Designing against a HAD-IA hydrolase: a minibinder, one trial at a time

Our target is a HAD-IA family hydrolase from Bifidobacterium, and the sequence shown may be just one domain of it. Our binder is a minibinder of 79 residues, built largely from helices.

Target sequence: MMMTDVIFDYCDVLLDWRPRLALDGKYPNAELDAFFDRSAEYGFWHYDELSDLGWSEDRIIADYAAHHHADTMDAGYPVQLFRDYFDRQQLALYDMIDGMPTLLHDLDAAGVRLWGLTNFTAKFVHAAHRKFPWLGLLRDTVVSSEERIHKPDPEIYRRAIARFALDPATTAFVDDKARNADAATAVGLNGIQFLNAAQVRAALGL

Starting design: MELTQEEVDQGADRLVVRDMIRLAIREGKIDELLSESPQDIVAEMTDEEKLEYLEEMAEKFPMDDDDRAIYEQFRERVQ

Modelled complex:
């Protein structure tokens, strides 16, 4: 039946988020390859998750430096790399995902309430909303770093349901990661794994 | 439900921003919003300006019960 509400993930659903672009042209590609290697124990993705859980930038930089001895000029992991990343984060917000501005508009015009639930920082959410005015059609967003928990923890979905005053039976949740969509369904929402805007439009009966 | 003062203020700002976006889309003027973000515009508005804007926009974009509750608490605080 028609959904009354839709909750959207940000990265890889609404936003084409490319964190490497924050550092493009500032460091050799070999260093960026190492930093963004998903298998690195104390690389970018380790600290990205911690920032999504509410770690401050200063705490992240200190922990990064401690694990890599990156506070010296001779270290292979300069602390300045992470400072540059945080100072340039808005460059990672490359574009909105194709078709999503039109989908948000059409849902809002149809009277569907729109919301966000993102594993992200408040700083990134603010920057995204400044850069992409279409995100202003969202009524409110639950941000993992502010809650200090993240998807797929069932508690973050329950907090969104309560904060937005939702009926989960008539609320869709759209996320590109299957485990996040499945976790939403487990708490009573209608989880939809995002593939593209046309697929979601069809799933919502537009 | 009774909202805190912070929730009322933040809610009013979100209502104003959303109506600015809705209006720009309806009028084909989204490029004007790209030149200055709605968040920056709202940050420079007085509470009285926000209230007046919401009253004007209600004619174009009727408020639902949740939006009305935020608006009424904001109006009570401002006036």
């Amino acid at each position: 039946m028609m959904m009354t509400d839709v909750i959207f993930d940000y990265c890889d659903v609404l936003l084409d988020w490319r964190p490497r672009l924050a550092l493009d042209g500032k460091y050799p590609n070999a260093e960026l390859d190492a930093f963004f290697d998903r298998s690195a124990e104390y690389g970018f993705w380790h600290y990205d998750e911690l920032s999504d859980l509410g770690w401050s930038e200063d705490r992240i930089i200190a922990d990064y430096a401690a694990h890599h001895h990156a506070d010296t000029m001779d270290a292979g992991y300069p602390v300045q790399l992470f400072r540059d990343y945080f100072d340039r984060q808005q460059l990672a917000l490359y574009d909105m995902i194709d078709g999503m501005p039109t989908l948000l508009h059409d849902l809002d015009a149809a009277g569907v309430r729109l919301w966000g639930l993102t594993n992200f920082t408040a700083k990134f959410v603010h920057a995204a909303h400044r850069k992409f005015p279409w995100l202003g059609l969202l009524r409110d967003t639950v941000v993992s770093s502010e809650e200090r928990i993240h998807k797929p923890d069932p508690e973050i979905y329950r907090r969104a349901i309560a904060r937005f005053a939702l009926d989960p039976a008539t609320t869709a949740f759209v996320d590109d990661k299957a485990r996040n969509a499945d976790a939403a369904t487990a708490v009573g929402l209608n989880g939809i794994q995002f593939l593209n805007a046309a697929q979601v439009r069809a799933a919502l009966g537009l | 439900m009774e909202l805190t003062q912070e929730e009322v203020d933040q809610g009013a700002d979100r209502l104003v921003v959303r109506d600015m976006i809705r209006l720009a889309i309806r009028e084909g003027k989204i490029d004007e919003l790209l030149s200055e973000s709605p968040q920056d515009i709202v940050a420079e508005m007085t509470d009285e300006e926000k209230l007046e804007y919401l009253e004007e926009m209600a004619e174009k974009f009727p408020m639902d019960d949740d939006d009305r509750a935020i608006y009424e608490q904001f109006r009570e605080r401002v006036q």

Let's look at how the starting design sits. Helix 1 does much of the work. Its Ile21 and Ile25 lie against a nonpolar patch on the target made by Trp134, Gly136, Leu137 and the side of His105. On the same helix, Arg14 pairs with the target's Asp140 and Arg22 with its Asp108. Further along the binder, acidic residues face target arginines: Asp40 meets Arg130, Asp64 and Asp67 meet Arg139, and Asp66 meets Arg113.

Everything here is computed, not measured: the structures are models, and each outcome is a prediction of binding taken from a model's score for the interface. Whether any of these designs really binds is unknown. Each trial is compared with the current lead, which at first is the starting design.

Trial 1. On the matter of glycine in place of Ile21 and phenylalanine in place of Ile30, predicted binding suffers badly, so the starting design stays the lead. Ile21, on helix 1, packs against the target's Gly136 and Leu137; Ile30, on helix 2, has no lasting contact. The model finds no dependable placement for the variant, so its new contacts can't be read. One likely factor is that glycine has no side chain to cover the nonpolar patch.

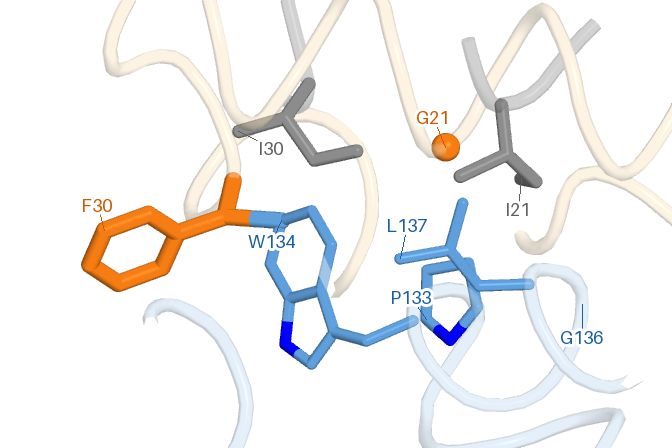
Glycine in place of Ile21 and phenylalanine in place of Ile30, old side chains gray and new ones orange, near the target's Pro133, Trp134, Gly136 and Leu137 in blue. Each close-up shows one of several predicted models, with close polar atoms joined by dashes; only those that persist from model to model count as bonds in the text.

Trial 2. Variant tyrosine in place of both Arg14 and Arg22, scored against the target: a large predicted loss in affinity, and the lead is unchanged. Both positions are on helix 1. The arginines form salt bridges, Arg14 with the target's Asp140 and Arg22 with its Asp108. The tyrosines do find contacts: both hydrogen-bond to Asp108, Tyr14 lies over the target's Leu137, Leu138 and Arg139, and Tyr22 touches its His105. But tyrosine is neutral, and the lost charge pairing probably costs more than the new contacts return.

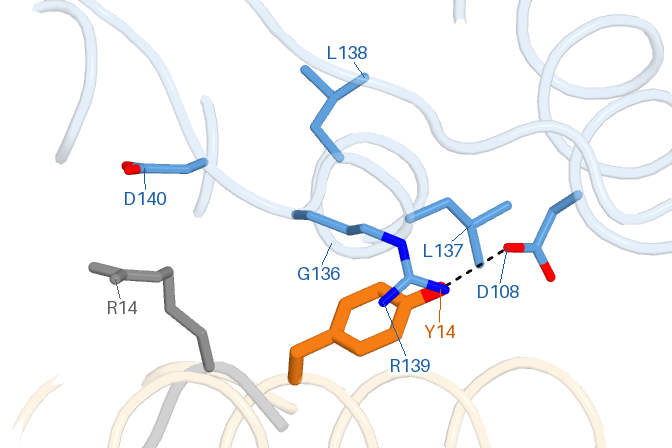
Tyrosine in place of Arg14, with the target's Asp108, Gly136, Leu137, Leu138, Arg139 and Asp140.

Trial 3. Binding to the target is what is examined for the variant with methionine in place of Ile21, phenylalanine in place of Leu33 and leucine in place of Gln39, and the predicted result is a large loss relative to the current lead, which stays. Ile21 packs on the target's Gly136 and Leu137. Leu33, on helix 2, only grazes its Pro133, and Gln39, on helix 3, only grazes its His129 and Arg130. The variant has no trustworthy pose, so the contacts can't say which of the three mutations does the harm.

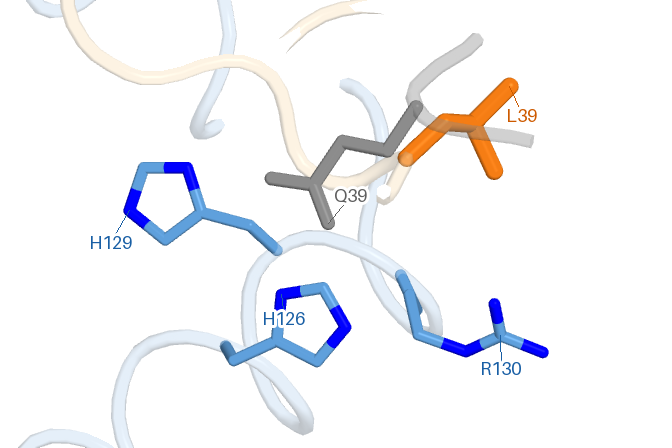
Leucine in place of Gln39, laid onto the earlier design's pose, near the target's His126, His129 and Arg130.

Trial 4. Here's my read on methionine in place of Ile21 with valine in place of Ile30: probably a gain in affinity, by the model's prediction. Both mutations carry forward into a new lead. Met21 now reaches the target's Pro133 and Trp134 while keeping Leu137, and Val30, on helix 2, rests on Trp134, where isoleucine had no steady contact. A long, flexible, nonpolar side chain plausibly suits this patch, though the pair can't be split.

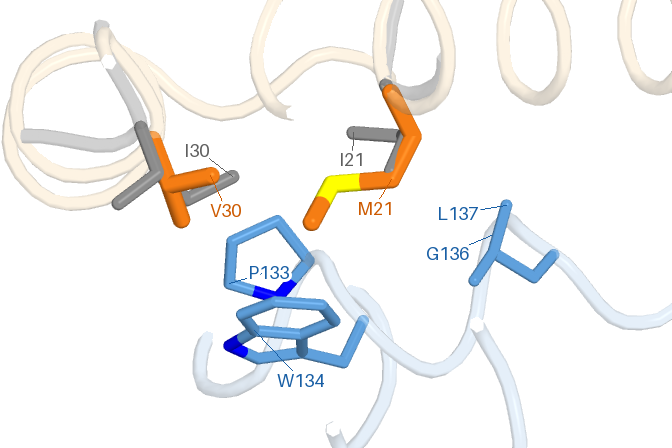
Methionine in place of Ile21 and valine in place of Ile30, with the target's Pro133, Trp134, Gly136 and Leu137.

Trial 5. It is the variant with lysine in place of both Arg18 and Met21 whose binding to the target is assessed here, and that binding is predicted to be much weaker than that of the current lead, which holds. On helix 1, Arg18 lies along the target's Gly136, Leu137 and Arg139, and Met21 covers its Pro133, Trp134 and Leu137. No reliable pose emerges for the lysines. A charged group at position 21 is probably a poor match for that nonpolar surface.

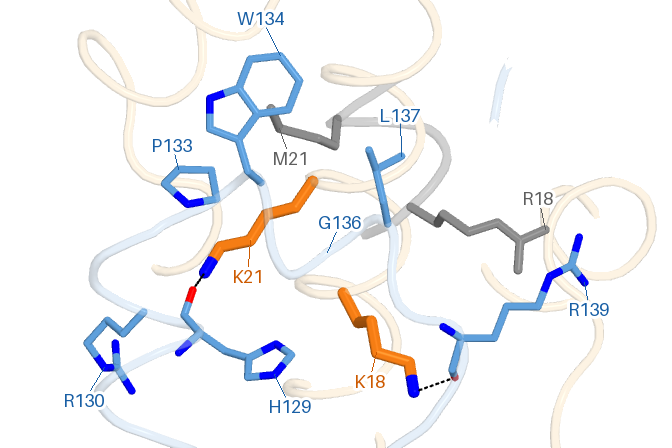
Lysine in place of Met21 and of Arg18, with the target's His129, Arg130, Pro133, Trp134, Gly136, Leu137 and Arg139.

Trial 6. On the matter of aspartate in place of Ser35 and serine in place of Asp66, predicted binding improves, and both mutations join the lead. Position 35, on helix 2, has no steady contact before or after. Position 66, on helix 5, changes more: in the current lead Asp66 has only a marginal touch on the target's Arg113 and Arg139, while Ser66 hydrogen-bonds to Arg139. That bond may help, but the two mutations arrive together and the credit stays shared.

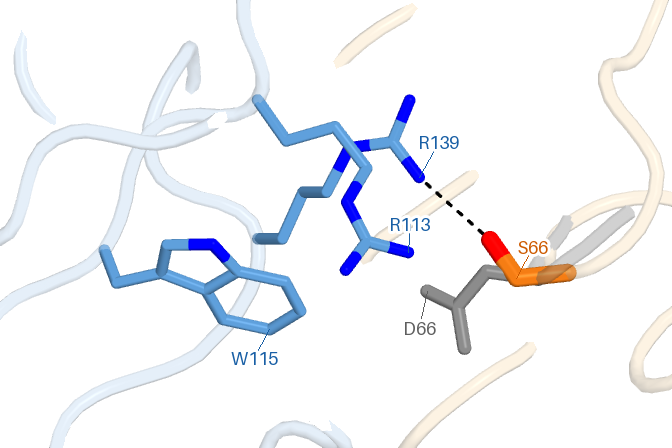
Serine in place of Asp66, with the target's Arg113, Trp115 and Arg139.

Trial 7. Variant lysine in place of Arg14 with glutamine in place of Leu34, scored against the target: no real change in predicted affinity, so the lead stays as it is. Lys14 keeps the salt bridge to the target's Asp140, though it loses the closer packing there, and like arginine it sits near the positive Arg163. Gln34, on helix 2, still rests on the target's Pro133. Keeping the positive charge at position 14 probably explains much of the tolerance.

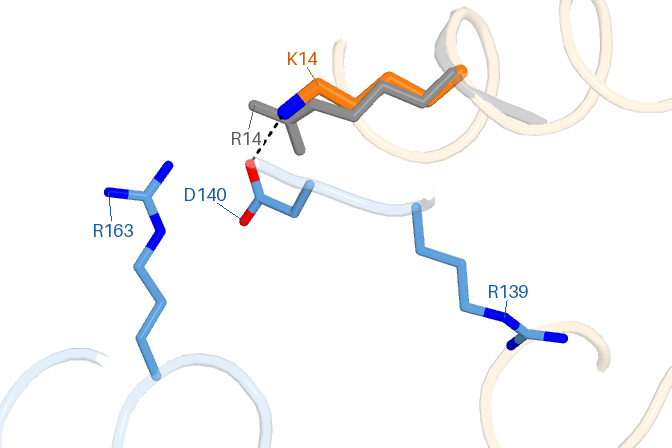
Lysine in place of Arg14, with the target's Arg139, Asp140 and Arg163.

Trial 8. Binding to the target is what is examined for the variant with leucine in place of Met21 and glycine in place of Leu33, and the predicted result is a large loss relative to the current lead, which is kept. Leu21 holds the target's Pro133, Trp134 and Leu137 and adds Gly136. Gly33 loses the contact that Leu33 makes with Pro133. Nearby, Leu34 gains Trp134 and Gln39 gains hydrogen bonds to the target's backbone, yet Ser37 lets go of Arg130. The missing side chain at position 33 may matter, but the pair leaves that unproven.

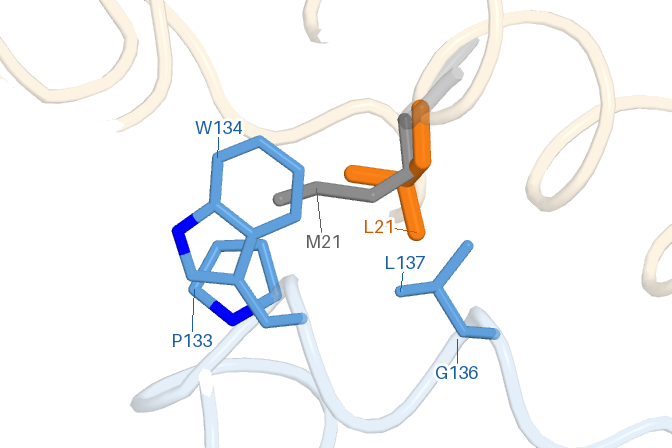
Leucine in place of Met21, with the target's Pro133, Trp134, Gly136 and Leu137.

Trial 9. Here's my read on tryptophan in place of Ser66 with glutamate in place of Asp67: probably no real difference in predicted binding, and the lead is retained. Both sit on helix 5. Trp66 gives up serine's hydrogen bond to the target's Arg139 but spreads over Trp115, Arg139 and Asp140. Glu67 keeps aspartate's salt bridge with Arg139. The new aromatic contact perhaps just offsets the lost hydrogen bond.

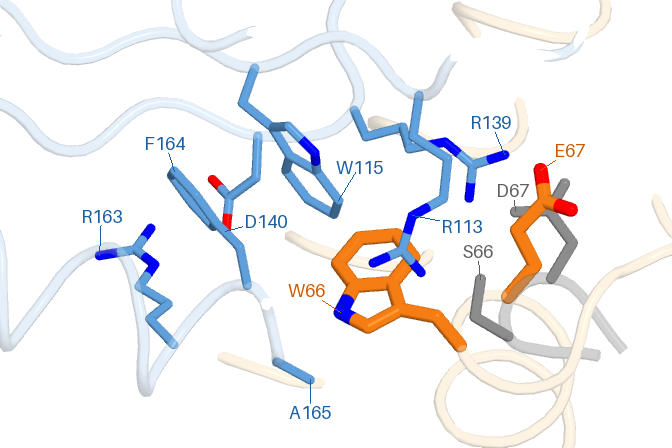
Tryptophan in place of Ser66 and glutamate in place of Asp67, with the target's Arg113, Trp115, Arg139, Asp140, Arg163, Phe164 and Ala165.

Trial 10. It is the variant with leucine in place of Arg14 and lysine in place of Arg18 whose binding to the target is assessed here, and that binding is predicted to be far weaker than that of the current lead, which stands. Arg14 pairs with the target's Asp140, and Arg18 packs on its Leu137 and Arg139. The variant's pose is too uncertain to read. Leucine can't form a salt bridge with Asp140, which is a likely part of the loss.

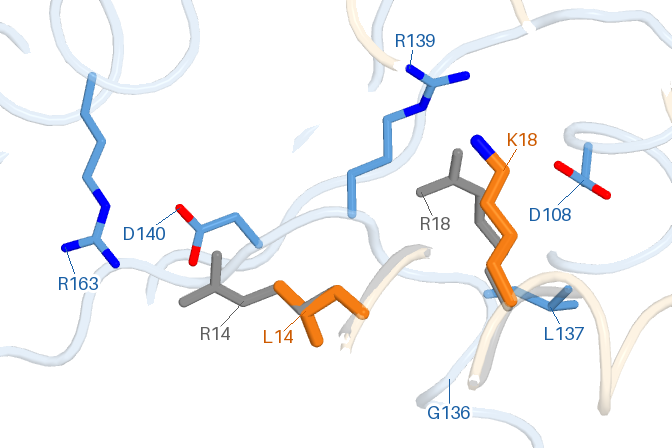
Lysine in place of Arg18 and leucine in place of Arg14, laid onto the earlier design's pose, with the target's Asp108, Gly136, Leu137, Arg139, Asp140 and Arg163.

Trial 11. On the matter of phenylalanine in place of Met21 and alanine in place of Asp64, predicted binding suffers heavily, and the lead doesn't move. Met21 covers the target's Pro133, Trp134 and Leu137; Asp64, in a loop, forms a salt bridge with its Arg139. Alanine can't make that bridge, and phenylalanine is stiffer than methionine. Either could contribute, but with no dependable pose the contacts don't separate them.

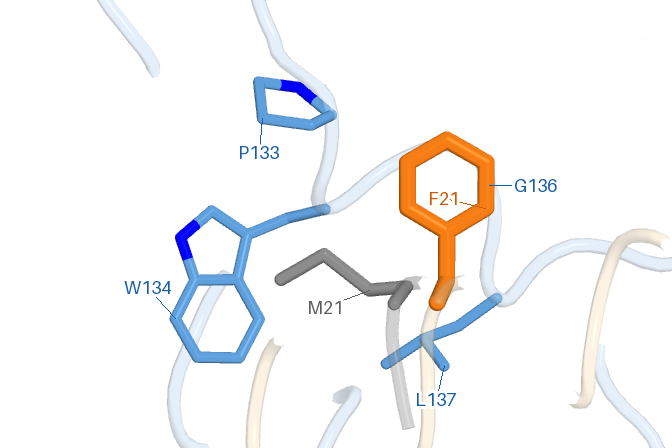
Phenylalanine in place of Met21, with the target's Pro133, Trp134, Gly136 and Leu137.

Trial 12. Variant lysine in place of Arg14 with leucine in place of Ile25, scored against the target: no real change in predicted affinity, and the lead remains. Lys14 again keeps the salt bridge with the target's Asp140. Leu25, on helix 1, still packs on His105 and Leu137 but leaves Trp134, which the binder's Leu34 now touches. Isoleucine and leucine are alike in size and greasiness, which probably makes this an easy exchange.

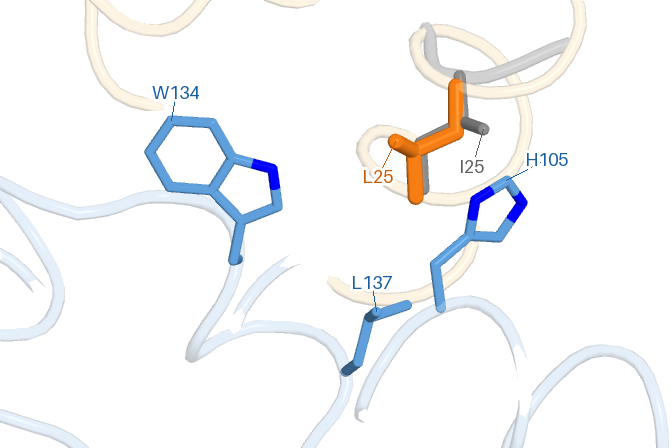
Leucine in place of Ile25, with the target's His105, Trp134 and Leu137.

Trial 13. Binding to the target is what is examined for the variant with glycine in place of Pro38 and asparagine in place of Asp67, and the predicted result is a large loss relative to the current lead, which is unchanged. Pro38, on helix 3, packs on the target's Pro133, and Asp67 forms a salt bridge with its Arg139. The model can't place the variant with confidence. Asparagine is neutral, so losing that charge pair is one plausible cause; losing proline's contact is another candidate.

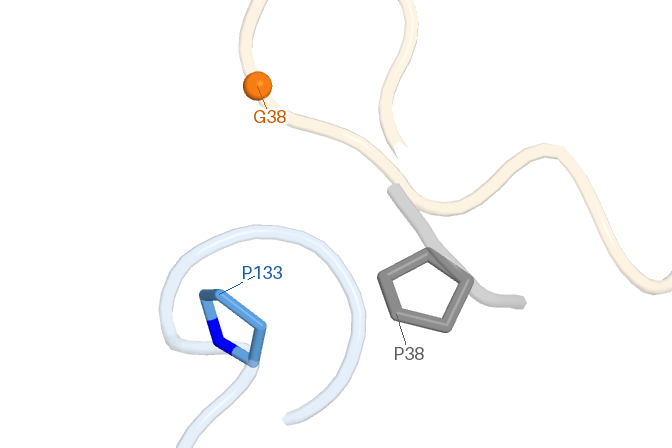
Glycine in place of Pro38, laid onto the earlier design's pose, with the target's Pro133.

Trial 14. Here's my read on leucine in place of Arg22 with lysine in place of Ser37: probably a large loss in affinity, as predicted, so the lead stays put. Arg22 forms a salt bridge with the target's Asp108, and Ser37, in a loop, packs on its Arg130. The variant yields no clear pose. Leucine leaves Asp108 without its charged partner, a likely cost, though lysine beside Arg130 could also hurt.

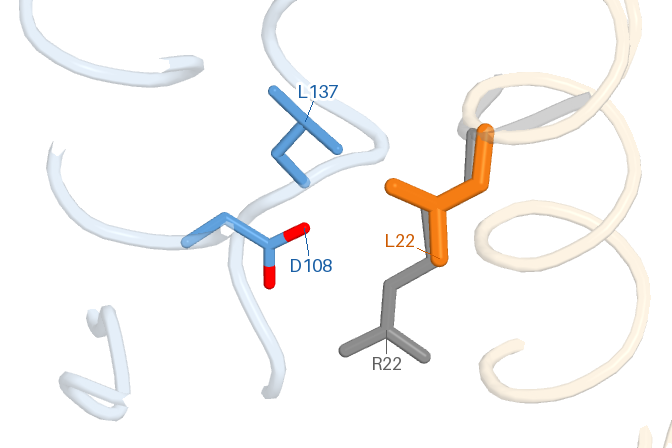
Leucine in place of Arg22, laid onto the earlier design's pose, with the target's Asp108 and Leu137.

Trial 15. It is the variant with leucine in place of Asp19, lysine in place of Arg26 and leucine in place of Gln39 whose binding to the target is assessed here, and that binding is predicted to be stronger than that of the current lead. All three mutations carry forward. Positions 19 and 26, on helix 1, have no steady contact before or after. Leu39 packs on the target's His129 and Arg130, just as glutamine does, and Arg18 gains contact with Gly136. These small changes don't fully explain the gain.

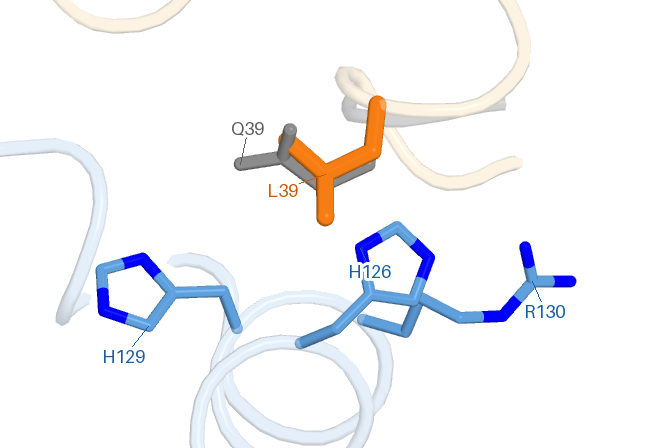
Leucine in place of Gln39, with the target's His126, His129 and Arg130.

Trial 16. On the matter of glutamate in place of Gln5, arginine in place of Gln10 and phenylalanine in place of Met21, predicted binding suffers badly, and the lead from trial 15 stands. Positions 5 and 10 touch nothing steadily. Phe21 keeps methionine's contacts with the target's Pro133, Trp134 and Leu137, but around it Ile25 loses Trp134 and Leu137, and Arg18 loses Gly136. The bulky, rigid ring may disturb its neighbors.

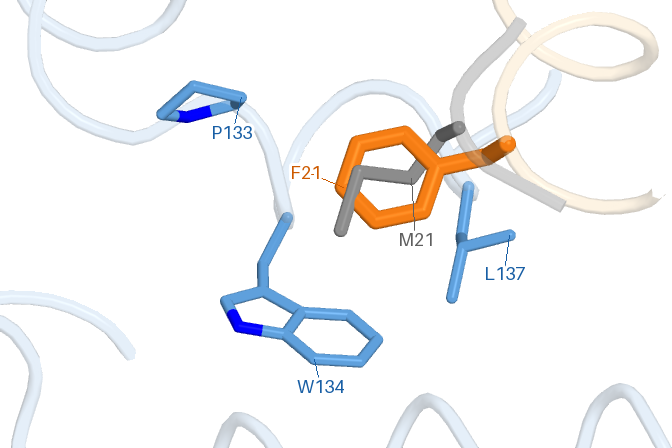
Phenylalanine in place of Met21, with the target's Pro133, Trp134 and Leu137.

So the best design overall is the one from trial 15, predicted to bind far better than the start. It carries Leu19, Met21, Lys26, Val30, Asp35, Leu39 and Ser66.

Final design: MELTQEEVDQGADRLVVRLMMRLAIKEGKVDELLDESPLDIVAEMTDEEKLEYLEEMAEKFPMDDSDRAIYEQFRERVQ

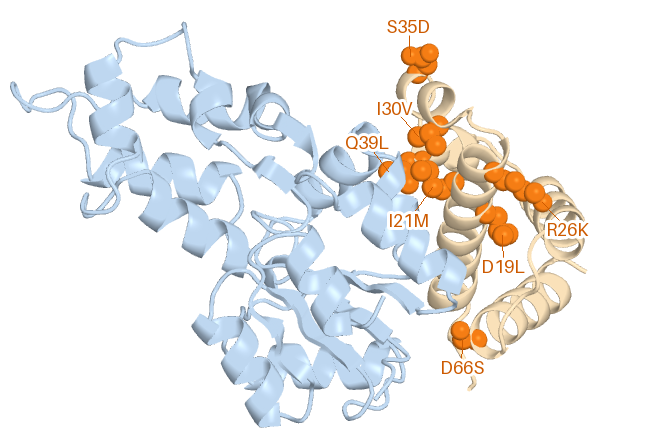
The whole final complex, target pale blue and binder pale orange, with the side chains that differ from the start as orange spheres.

What does this target want from a binder? The predictions favor a nonpolar face on helix 1, set against the target's Pro133, Trp134 and Leu137. Position 21 is its center, and methionine is the best choice seen there. Glycine, lysine, leucine and phenylalanine all appear in losing variants, always alongside other mutations. Position 25 wants a branched, greasy residue, and isoleucine or leucine seems to serve. Leu33 is best left alone, since both variants that change it lose.

Around that face, the predictions favor matched charges. Position 14 should be positive, facing the target's Asp140: lysine holds level in two pairings, while tyrosine and leucine fall in losing ones. Position 22 should stay arginine for Asp108. Arg18 also looks worth keeping, because even lysine appears only in losing pairs. Toward the target's Arg139, an acidic residue suits position 67, aspartate or glutamate, and Asp64 makes a similar bridge, though its own value is never isolated. Asp40 pairs with Arg130 and is never tested.

Position 66 is more forgiving: serine and tryptophan come out level, the latter tested together with Glu67. Leucine at position 39 is in the best design, yet it also sits in the failed trio of trial 3, so its value depends on company. The things to avoid are a charge or a missing side chain against the nonpolar patch, and a neutral residue where a salt bridge to Asp108 or Asp140 is available.